Biochemist: The target is a bacterial anti-sigma factor antagonist.

Target sequence: MLEGGRLGRSAVISPVGEVDMHESPALRETLLAAVADRPAAVVADLAGVTFMDSSGVATLVEAMKAAKAAGVRFSLCSMSGKVRDVFELARLDKFFTLAATRREALGG

Starting binder: SLEGLRLQIRIARREFDEARALLRESDFTPEESFLVMRFFFFTRIMPESLEAGRAFFDEIERQGLTAAEQLEALLRLIEENAQ

Structure prediction before any mutation:
């Protein structure tokens, strides 16, 4: 299961493994709670994500919408492999703010 | 091929129904919904032919359709080939 973390004035959530309908509700709760804290930013670090389905994507869209409504910066980082390729083909790279690394996502 | 597309859609039928239910329960715009369904399409319907999938969506975009029209076209394509 994933664990959210806080780095100063930002929150980092790092899901691991497959993000599917079984795991998406927990990820959703974690992301929305982080946004509700109104940190400077919420970062979803996807380095450990090996697979994602549409429920996972919908969860990220919900988090981004909530962050925008709260004035919280939201970004994804460290995506690689097939997940990244499909994100780009689905044009999700133009919808989300993507950073190559967690450090870049945090503005470092 | 069309025969391969139909097979993949039949295999993914339950997951398709679940994704549609997810969208009906959301407050997503048509654009947001289309992004989710494009991702479904690439991951469940055409996982081994990403280039063909890209060509399909590029053609839809060339036709000047709105996001809502593109979403409807994709959903109808899947539903009509799920038999």
């Amino acid at each position: 299961m994933l664990e959210g973390g806080r780095l100063g004035r930002s929150a980092v959530i790092s899901p691991v493994g497959e993000v599917d309908m079984h795991e998406s509700p927990a990820l959703r709760e974690t992301l929305l709670a982080a946004v509700a804290d109104r940190p400077a930013a919420v970062v979803a670090d996807l380095a450990g994500v090996t697979f994602m389905d549409s429920s996972g994507v919908a969860t990220l869209v919900e988090a981004m919408k909530a962050a925008k409504a709260a004035g919280v910066r939201f970004s994804l980082c460290s995506m690689s492999g097939k997940v990244r390729d499909v994100f780009e083909l689905a044009r999700l790279d133009k919808f989300f703010t993507l950073a190559a690394t967690r450090r870049e996502a945090l503005g470092g | 091929s069309l025969e391969g597309l139909r097979l993949q859609i039949r295999i993914a039928r339950r997951e398709f129904d679940e994704a549609r239910a997810l969208l009906r329960e959301s407050d997503f715009t048509p654009e947001e919904s289309f992004l989710v369904m494009r991702f479904f399409f690439f991951t469940r319907i055409m996982p081994e032919s990403l280039e063909a999938g890209r060509a399909f969506f590029d053609e839809i975009e060339r036709q000047g359709l709105t996001a809502a029209e593109q979403l409807e076209a994709l959903l109808r394509l899947i539903e009509e080939n799920a038999q």

Structural biologist: Every structure and binding effect discussed here is inferred by computation, not observed.

Biochemist: The first trial changes the binder by Phe28→Leu + Phe39→Gln + Leu50→Val. What do those residues touch?

Structural biologist: Loop residue Phe28 rests on target Ala58, Val61, Glu62 and Lys65, Phe39 in helix 2 on a greasy patch including target Val57, Val86 and Leu92, and Leu50 on target Leu89. The variant comes out far behind in the prediction, with no reliable pose. Polar glutamine probably suits that patch poorly.

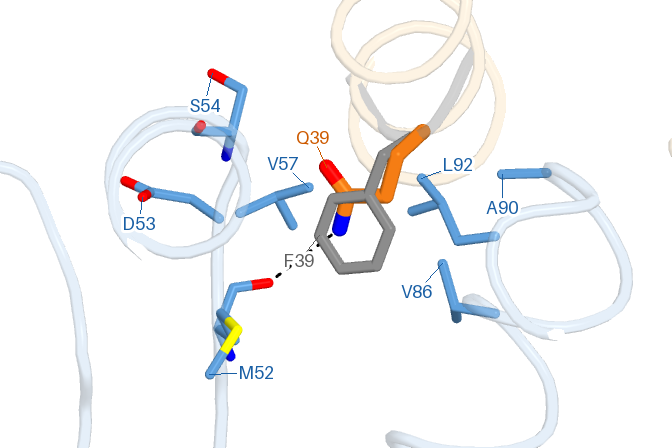
Phe39→Gln near target Val57, Val86 and Leu92, with the old side chain gray, the new one orange and target residues blue. Here and below, any dashes link polar atoms that lie close in one sampled model; the description keeps to bonds found in a majority of the models.

Biochemist: What about Ala19→Ile + Ser26→Arg + Phe39→Val + Leu50→Arg?

Structural biologist: In helix 1, Ala19 grazes target Ser54 and Ser26 has no lasting contact; Phe39 and Leu50 sit as before. This set is predicted to strengthen binding and becomes the current lead. Ile19 reaches target Met21, Ser54 and Ser55, while Val39 still covers target Val57, Val86 and Leu92. Arg26 forms a salt bridge with target Glu62, despite the like charge of target Arg28 nearby, and Arg50 forms one with target Asp85. Charge pairing around a hydrophobic center may explain the gain.

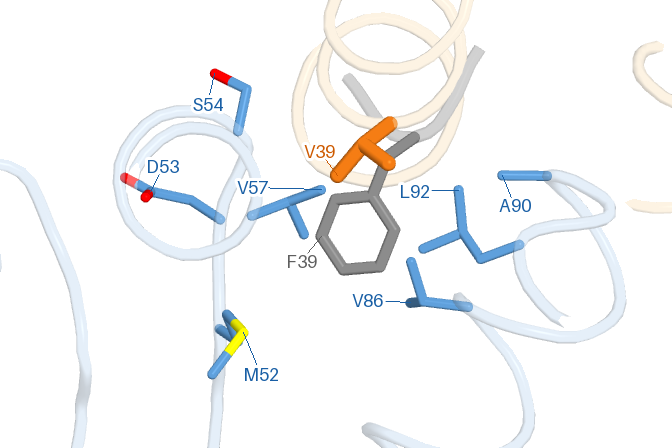
Phe39→Val beside target Val57, Val86 and Leu92.

Biochemist: On that lead, how does Glu32→Leu + Phe40→Asn + Thr43→Arg fare?

Structural biologist: These are helix 2 positions: Glu32 lies on target Val61 and pairs with target Lys65, Phe40 touches target Ser54, and Thr43 target Val86. The calculation strongly disfavors the variant. Leu32 keeps the packing but loses the salt bridge, a plausible cost. Asn40 hardly reaches the target, and Arg43 lies against target Phe51 and Asp53.

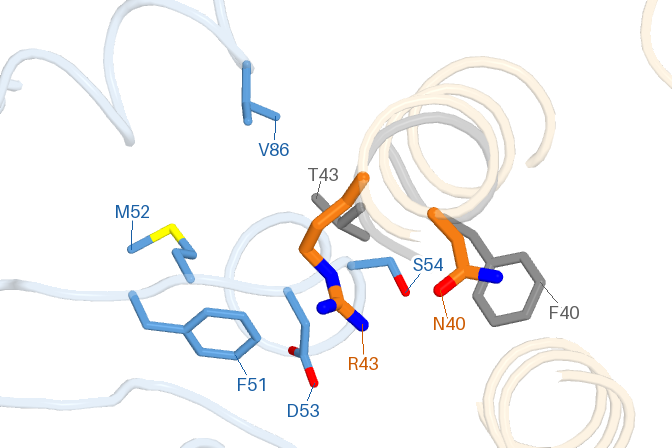
Thr43→Arg and Phe40→Asn near target Phe51, Asp53, Ser54 and Val86.

Biochemist: And Asp27→Gln + Glu32→Val + Leu35→Phe + Asp58→Glu?

Structural biologist: Asp27 brushes target Lys65, Glu32's partner. Leu35 sits on target Leu92 and Phe95, and Asp58 in helix 3 pairs with target Arg91. The variant underperforms badly in silico. Phe35 shifts toward target Ala90 and Arg91, and both salt bridges disappear, which likely hurts. Glu58 keeps the charge, so reach may matter too.

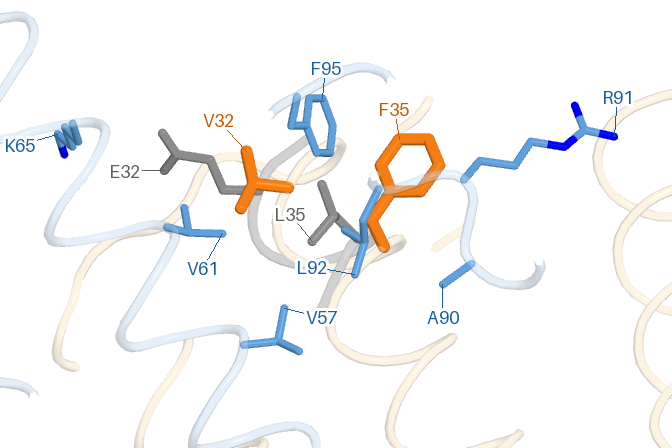
Leu35→Phe and Glu32→Val near target Val61, Lys65, Arg91 and Phe95.

Biochemist: What happens with Arg38→Phe + Thr43→Gly + Ile45→Ser?

Structural biologist: Arg38 in helix 2 hydrogen-bonds to the backbone of target Ala90, Thr43 touches target Val86, and loop residue Ile45 has no stable contact. The combination comes out ahead in the prediction and is now the current lead. Phe38 covers target Leu89 and Ala90, while Gly43 and Ser45 make no lasting contact. Binder Phe57 also settles onto target Ala90 and Arg91. A ring plausibly suits this nonpolar surface, though its contribution isn't isolated.

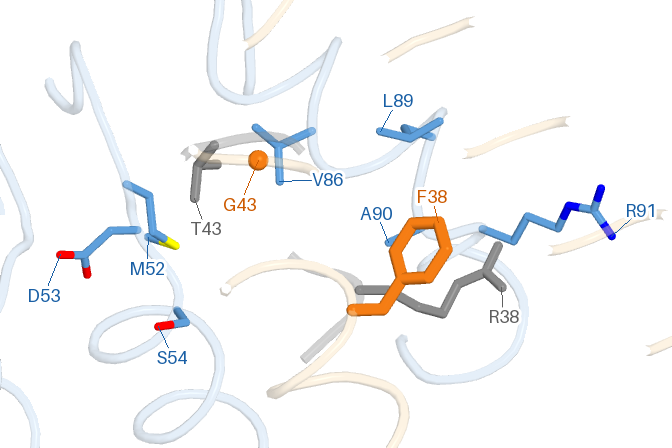
Arg38→Phe and Thr43→Gly near target Val86, Leu89 and Ala90.

Biochemist: What does Ala12→Pro + Phe28→Leu + Phe40→His + Leu77→Phe do?

Structural biologist: Ala12 and Leu77 don't engage the target, Phe28 covers target Ala58, Val61 and Glu62, and Phe40 skims target Ser54. Binding is predicted to weaken sharply. His40 gains a hydrogen bond to that serine, but Leu28 only grazes the target, suggesting that it cannot fill in for the ring.

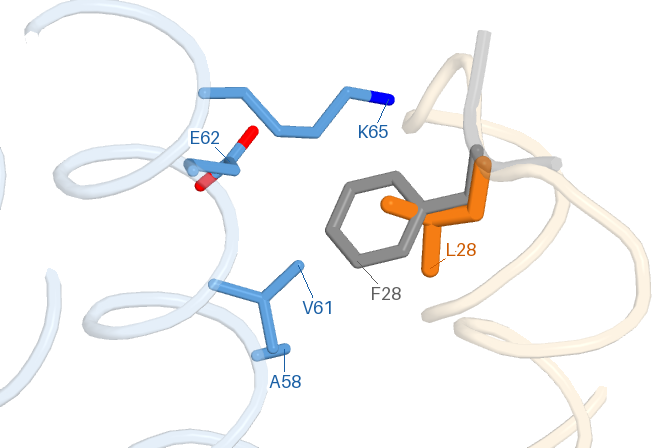
Phe28→Leu beside target Ala58, Val61, Glu62 and Lys65.

Biochemist: How about Glu18→Arg + Arg26→Lys + Glu32→Leu + Gly53→Pro?

Structural biologist: Glu18 and Gly53 lightly touch target Met21 and Leu89, respectively, while Arg26 and Glu32 pair with target Glu62 and Lys65. This variant falls far behind in the prediction and has no trustworthy pose. Leucine cannot form a salt bridge, and proline may disrupt helix 3.

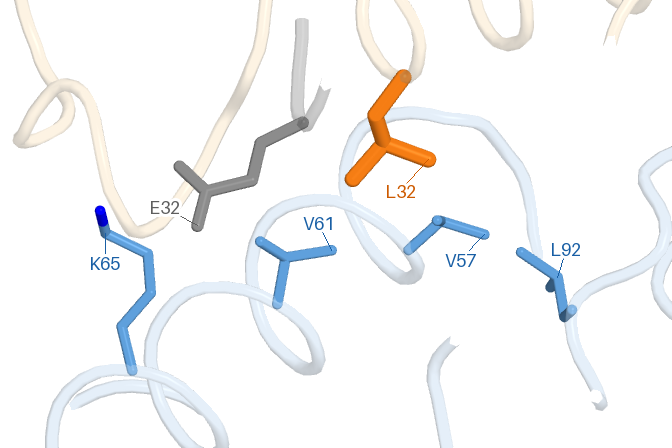
Glu32→Leu near target Val61 and Lys65, with the variant overlaid on the earlier design's pose.

Biochemist: And Phe28→Tyr + Leu35→Val + Val36→Ala + Asp58→Glu?

Structural biologist: Phe28 sits by target Val61, Leu35 on target Val57, Leu92 and Phe95, and Val36 on target Ser54 and Ala58; Asp58 pairs with target Arg91. The set is heavily disfavored by the calculation, and its placement is uncertain. Shrinking two neighboring side chains could leave the hydrophobic center underfilled.

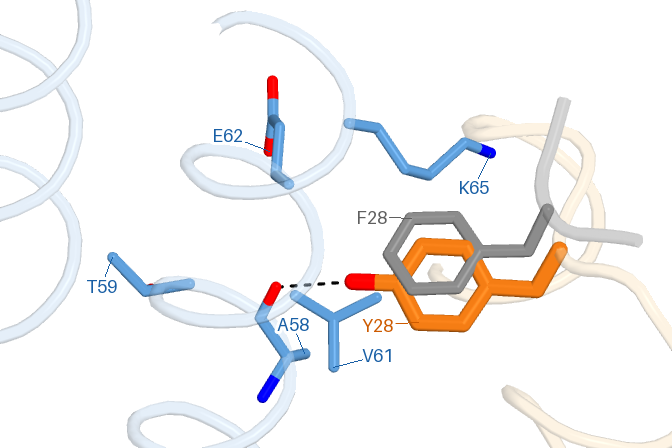
Phe28→Tyr beside target Ala58, Val61 and Glu62.

Biochemist: Where does Asp27→Gly + Pro30→Ala + Phe57→Asn + Glu61→Asp land?

Structural biologist: Asp27's backbone hydrogen-bonds to target Lys65, and Pro30 has no regular partner. In helix 3, Phe57 lies on target Ala90 and Arg91, and Glu61 pairs with that arginine. The prediction is about level, so the current lead stays. Asp61 keeps the salt bridge, and Asn57 hydrogen-bonds to target Arg91 and the backbone of target Leu89, perhaps compensating for the lost ring.

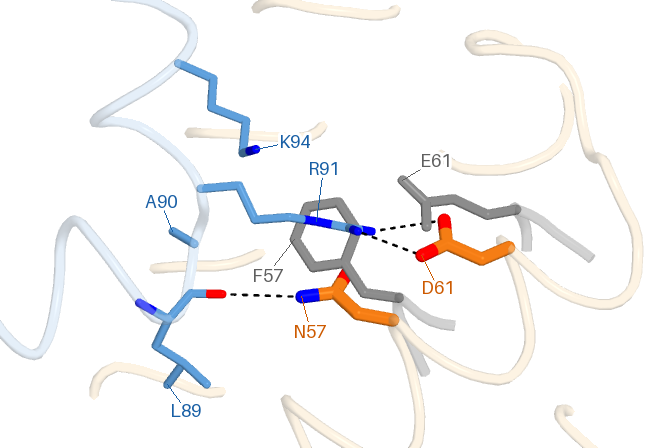
Phe57→Asn and Glu61→Asp near target Leu89, Ala90 and Arg91.

Biochemist: What about Phe40→Val + Phe42→Ile + Arg50→Gln?

Structural biologist: Phe40 and Phe42 just reach target Ser54 and Leu89, respectively, and Arg50 pairs with target Asp85. The variant underperforms by a wide margin in silico. Ile42 gains packing on target Val86 and Leu89, but neutral Gln50 loses the salt bridge and binder Phe38 slips off that leucine. Those losses may outweigh the gain.

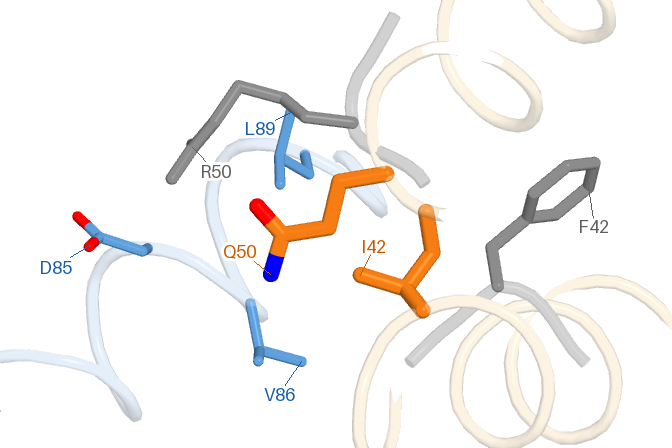
Phe42→Ile and Arg50→Gln near target Asp85, Val86 and Leu89.

Biochemist: And Asp27→Gln + Leu35→Met + Arg54→Gln?

Structural biologist: Asp27 bonds through its backbone to target Lys65, Leu35 covers target Val57, Leu92 and Phe95, and Arg54 brushes target Leu89. The calculation shows no real preference, and the current lead stands. Flexible, nonpolar Met35 still meets target Leu92 and Phe95, apparently an adequate substitute. Both glutamines stay peripheral.

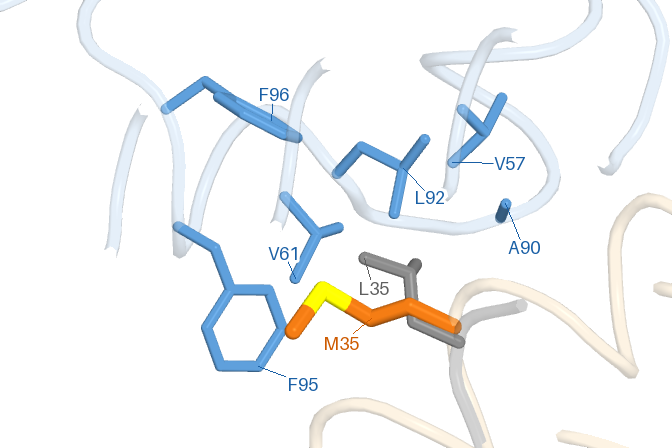
Leu35→Met beside target Val57, Leu92 and Phe95.

Biochemist: How does Arg26→Trp + Glu32→Leu + Leu35→Val + Val36→Gln do?

Structural biologist: Arg26 and Glu32 pair with target Glu62 and Lys65, Leu35 reaches target Phe95, and Val36 rests on target Ala58. A large weakening of binding is predicted, with no dependable pose. Removing both charges while putting a polar group into the center is a likely cause.

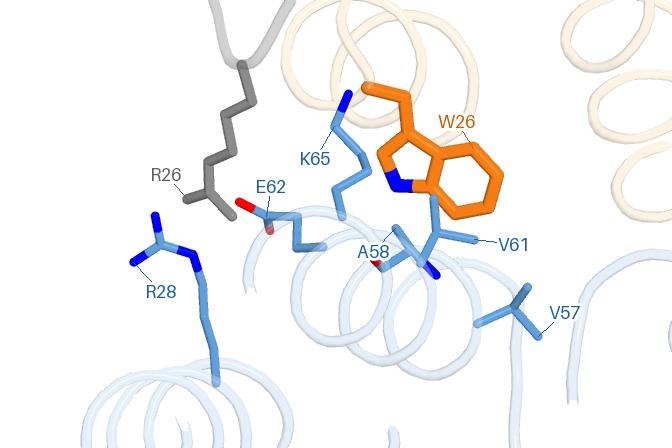
Arg26→Trp near target Arg28 and Glu62, with the variant superimposed on the earlier design's pose.

Biochemist: What of Arg26→Lys + Asp27→Ile + Phe38→Leu?

Structural biologist: Arg26 pairs with target Glu62, Asp27 bonds to target Lys65, and Phe38 spans target Leu89 and Ala90. The calculation puts this variant far behind. Lys26 holds no steady contact despite its charge, Ile27 loses the hydrogen bond, and Leu38 keeps only target Ala90. Arginine's broad tip and phenylalanine's ring may both matter.

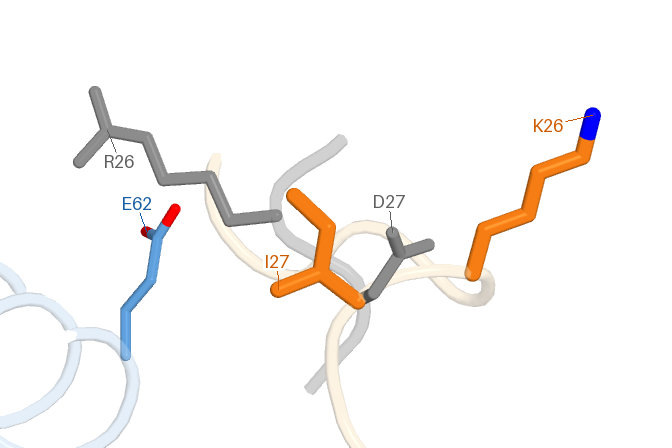
Arg26→Lys and Asp27→Ile with target Glu62, the old binder overlaid on the new pose.

Biochemist: And Phe28→Leu + Phe40→Trp + Arg54→Phe + Phe57→Tyr?

Structural biologist: Phe28 covers target Ala58, Val61 and Glu62, Phe40 and Arg54 skim target Ser54 and Leu89, and Phe57 lies on target Ala90 and Arg91. In silico, the variant underperforms severely. The new rings all pack, and Tyr57 hydrogen-bonds to the backbone of target Ala90. However, Leu28 hardly touches the target and binder Arg50 loses its salt bridge, probably costing more.

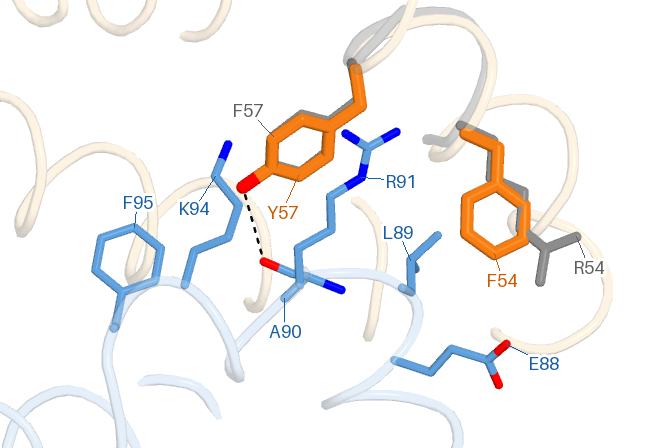
Phe57→Tyr and Arg54→Phe near target Leu89, Ala90 and Arg91.

Biochemist: What does Leu35→Phe + Phe42→Leu + Arg54→Lys give?

Structural biologist: Leu35 contacts target Val57, Leu92 and Phe95, while Phe42 and Arg54 graze target Leu89. This set comes out behind in the prediction. Phe35 trades target Val57 for Arg91, Leu42 settles on target Leu89 and Ala90, and Lys54 loses contact. Binder Phe38 leaves that leucine and binder Arg50 loses its salt bridge, so the new packing may displace useful contacts.

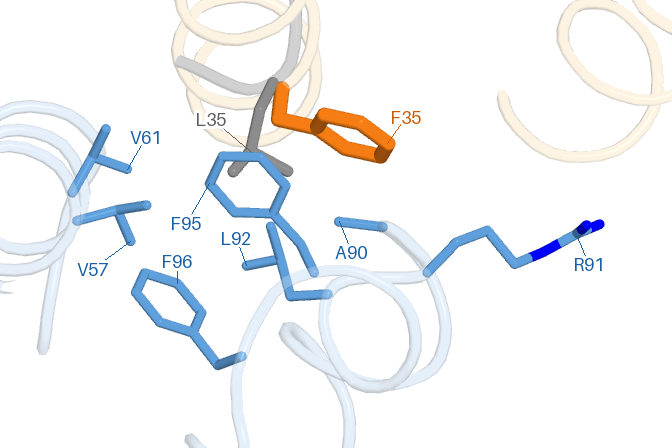
Leu35→Phe beside target Val57, Arg91, Leu92 and Phe95.

Biochemist: How about Glu18→Lys + Ile19→Tyr + Phe28→Val + Arg50→Ala?

Structural biologist: Glu18 and Ile19 now only brush target Met21 and Ser54, Phe28 rests by target Val61, and Arg50 pairs with target Asp85. The calculation strongly disfavors the variant and cannot place it reliably. Losing both the ring and the salt bridge could account for that.

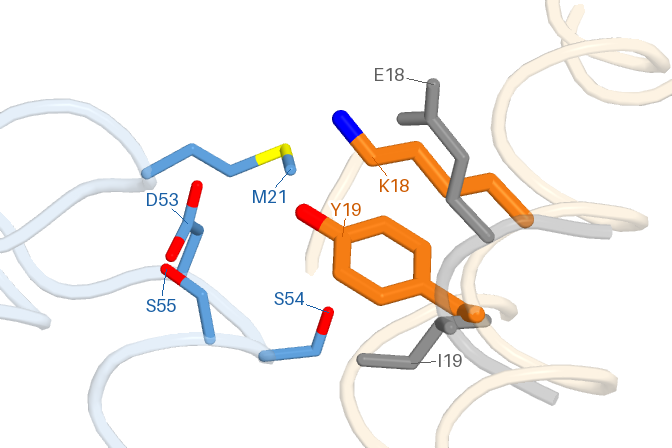
Ile19→Tyr and Glu18→Lys near target Met21, Ser54 and Ser55.

Biochemist: And Phe38→Met + Arg50→Met + Asp58→Glu?

Structural biologist: Phe38 covers target Leu89 and Ala90, flanked by Arg50 pairing with target Asp85 and Asp58 with target Arg91. Binding is predicted to weaken greatly, and no convincing pose emerges. All three replacements face one stretch of the target, so their effects may compound.

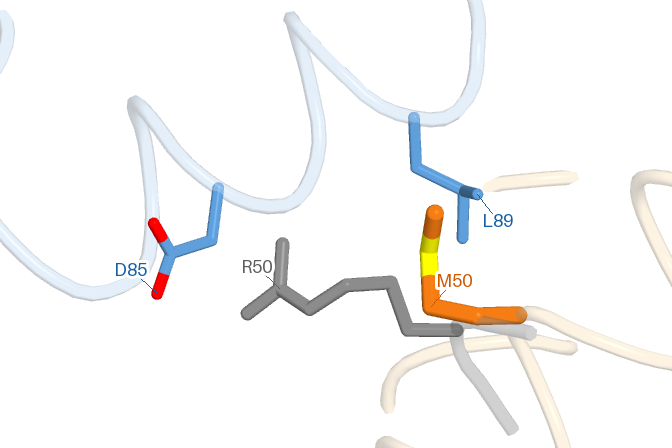
Arg50→Met near target Asp85 and Leu89, with the variant laid over the earlier design's pose.

Biochemist: What happens with Phe28→Trp + Glu32→Asp + Arg54→Met + Asp58→Lys?

Structural biologist: Phe28 and Glu32 share target Val61, Arg54 skims target Leu89, and Glu32 and Asp58 pair with target Lys65 and Arg91. The variant ends up far behind in the prediction, without a credible pose. Lys58 would likely repel that arginine, while tryptophan may be too bulky and aspartate too short.

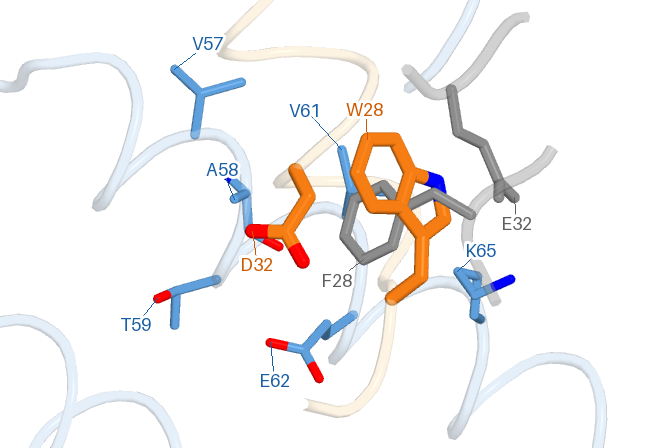
Phe28→Trp and Glu32→Asp near target Val61, Glu62 and Lys65, with the variant overlaid on the earlier design's pose.

Biochemist: And Arg26→Ser + Phe28→Leu + Arg50→Val + Glu59→Arg?

Structural biologist: Arg26 and Arg50 pair with target Glu62 and Asp85, Phe28 covers target Ala58, Val61 and Glu62, and Glu59 has no lasting contact. This variant underperforms heavily in silico. Ser26 hydrogen-bonds to target Glu62, Leu28 packs only on target Lys65, and Val50 touches target Leu89. These seem poor substitutes for the salt bridges and the ring.

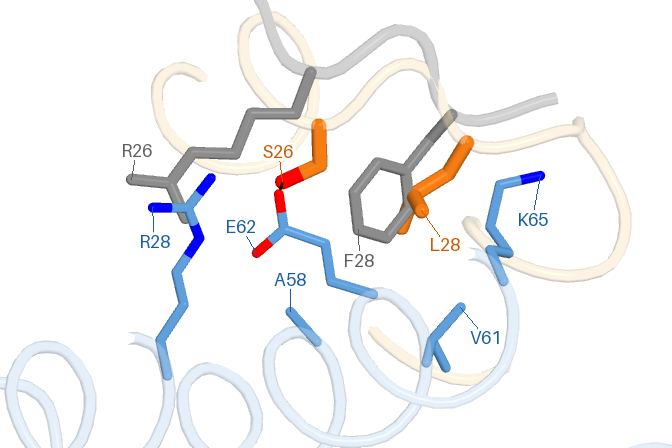
Phe28→Leu and Arg26→Ser near target Val61, Glu62 and Lys65.

Biochemist: Which design is best overall?

Structural biologist: The current lead, carrying Ala19→Ile + Ser26→Arg + Arg38→Phe + Phe39→Val + Thr43→Gly + Ile45→Ser + Leu50→Arg. It comes out far ahead of the start in the prediction, with a confidently modelled interface.

Final binder: SLEGLRLQIRIARREFDEIRALLRERDFTPEESFLVMFVFFFGRSMPESREAGRAFFDEIERQGLTAAEQLEALLRLIEENAQ

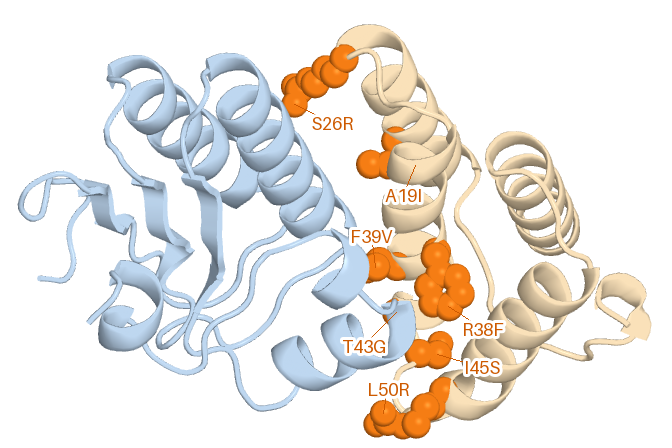
The final complex, with the target pale blue, the binder pale orange and side chains that differ from the start as orange spheres.

Biochemist: So what does this target want from a binder?

Structural biologist: The predictions favor a hydrophobic center edged with complementary charges, though replacements always come in groups, so individual roles are inferred. The center takes binder Phe28 on target Ala58 and Val61, leucine or methionine at binder position 35 on target Leu92 and Phe95, and Phe38 on target Leu89 and Ala90. Compact binder Val36 and Val39 fill in around target Ser54, Val57 and Val86.

Around it, the favored pairs are binder Arg26 with target Glu62, binder Glu32 with target Lys65, binder Arg50 with target Asp85, and binder Asp58 and an acid at position 61 with target Arg91. Binder positions 27 and 54 look more tolerant, and 57 accepts a ring or a hydrogen-bonding asparagine.

The predictions argue against glutamine in the center, removing or reversing those charges, and assuming that similar residues are interchangeable: every variant with Arg26→Lys, Asp58→Glu or any replacement of binder Phe28 falls far behind. So does every variant replacing binder Phe40, which its slight target contact doesn't explain.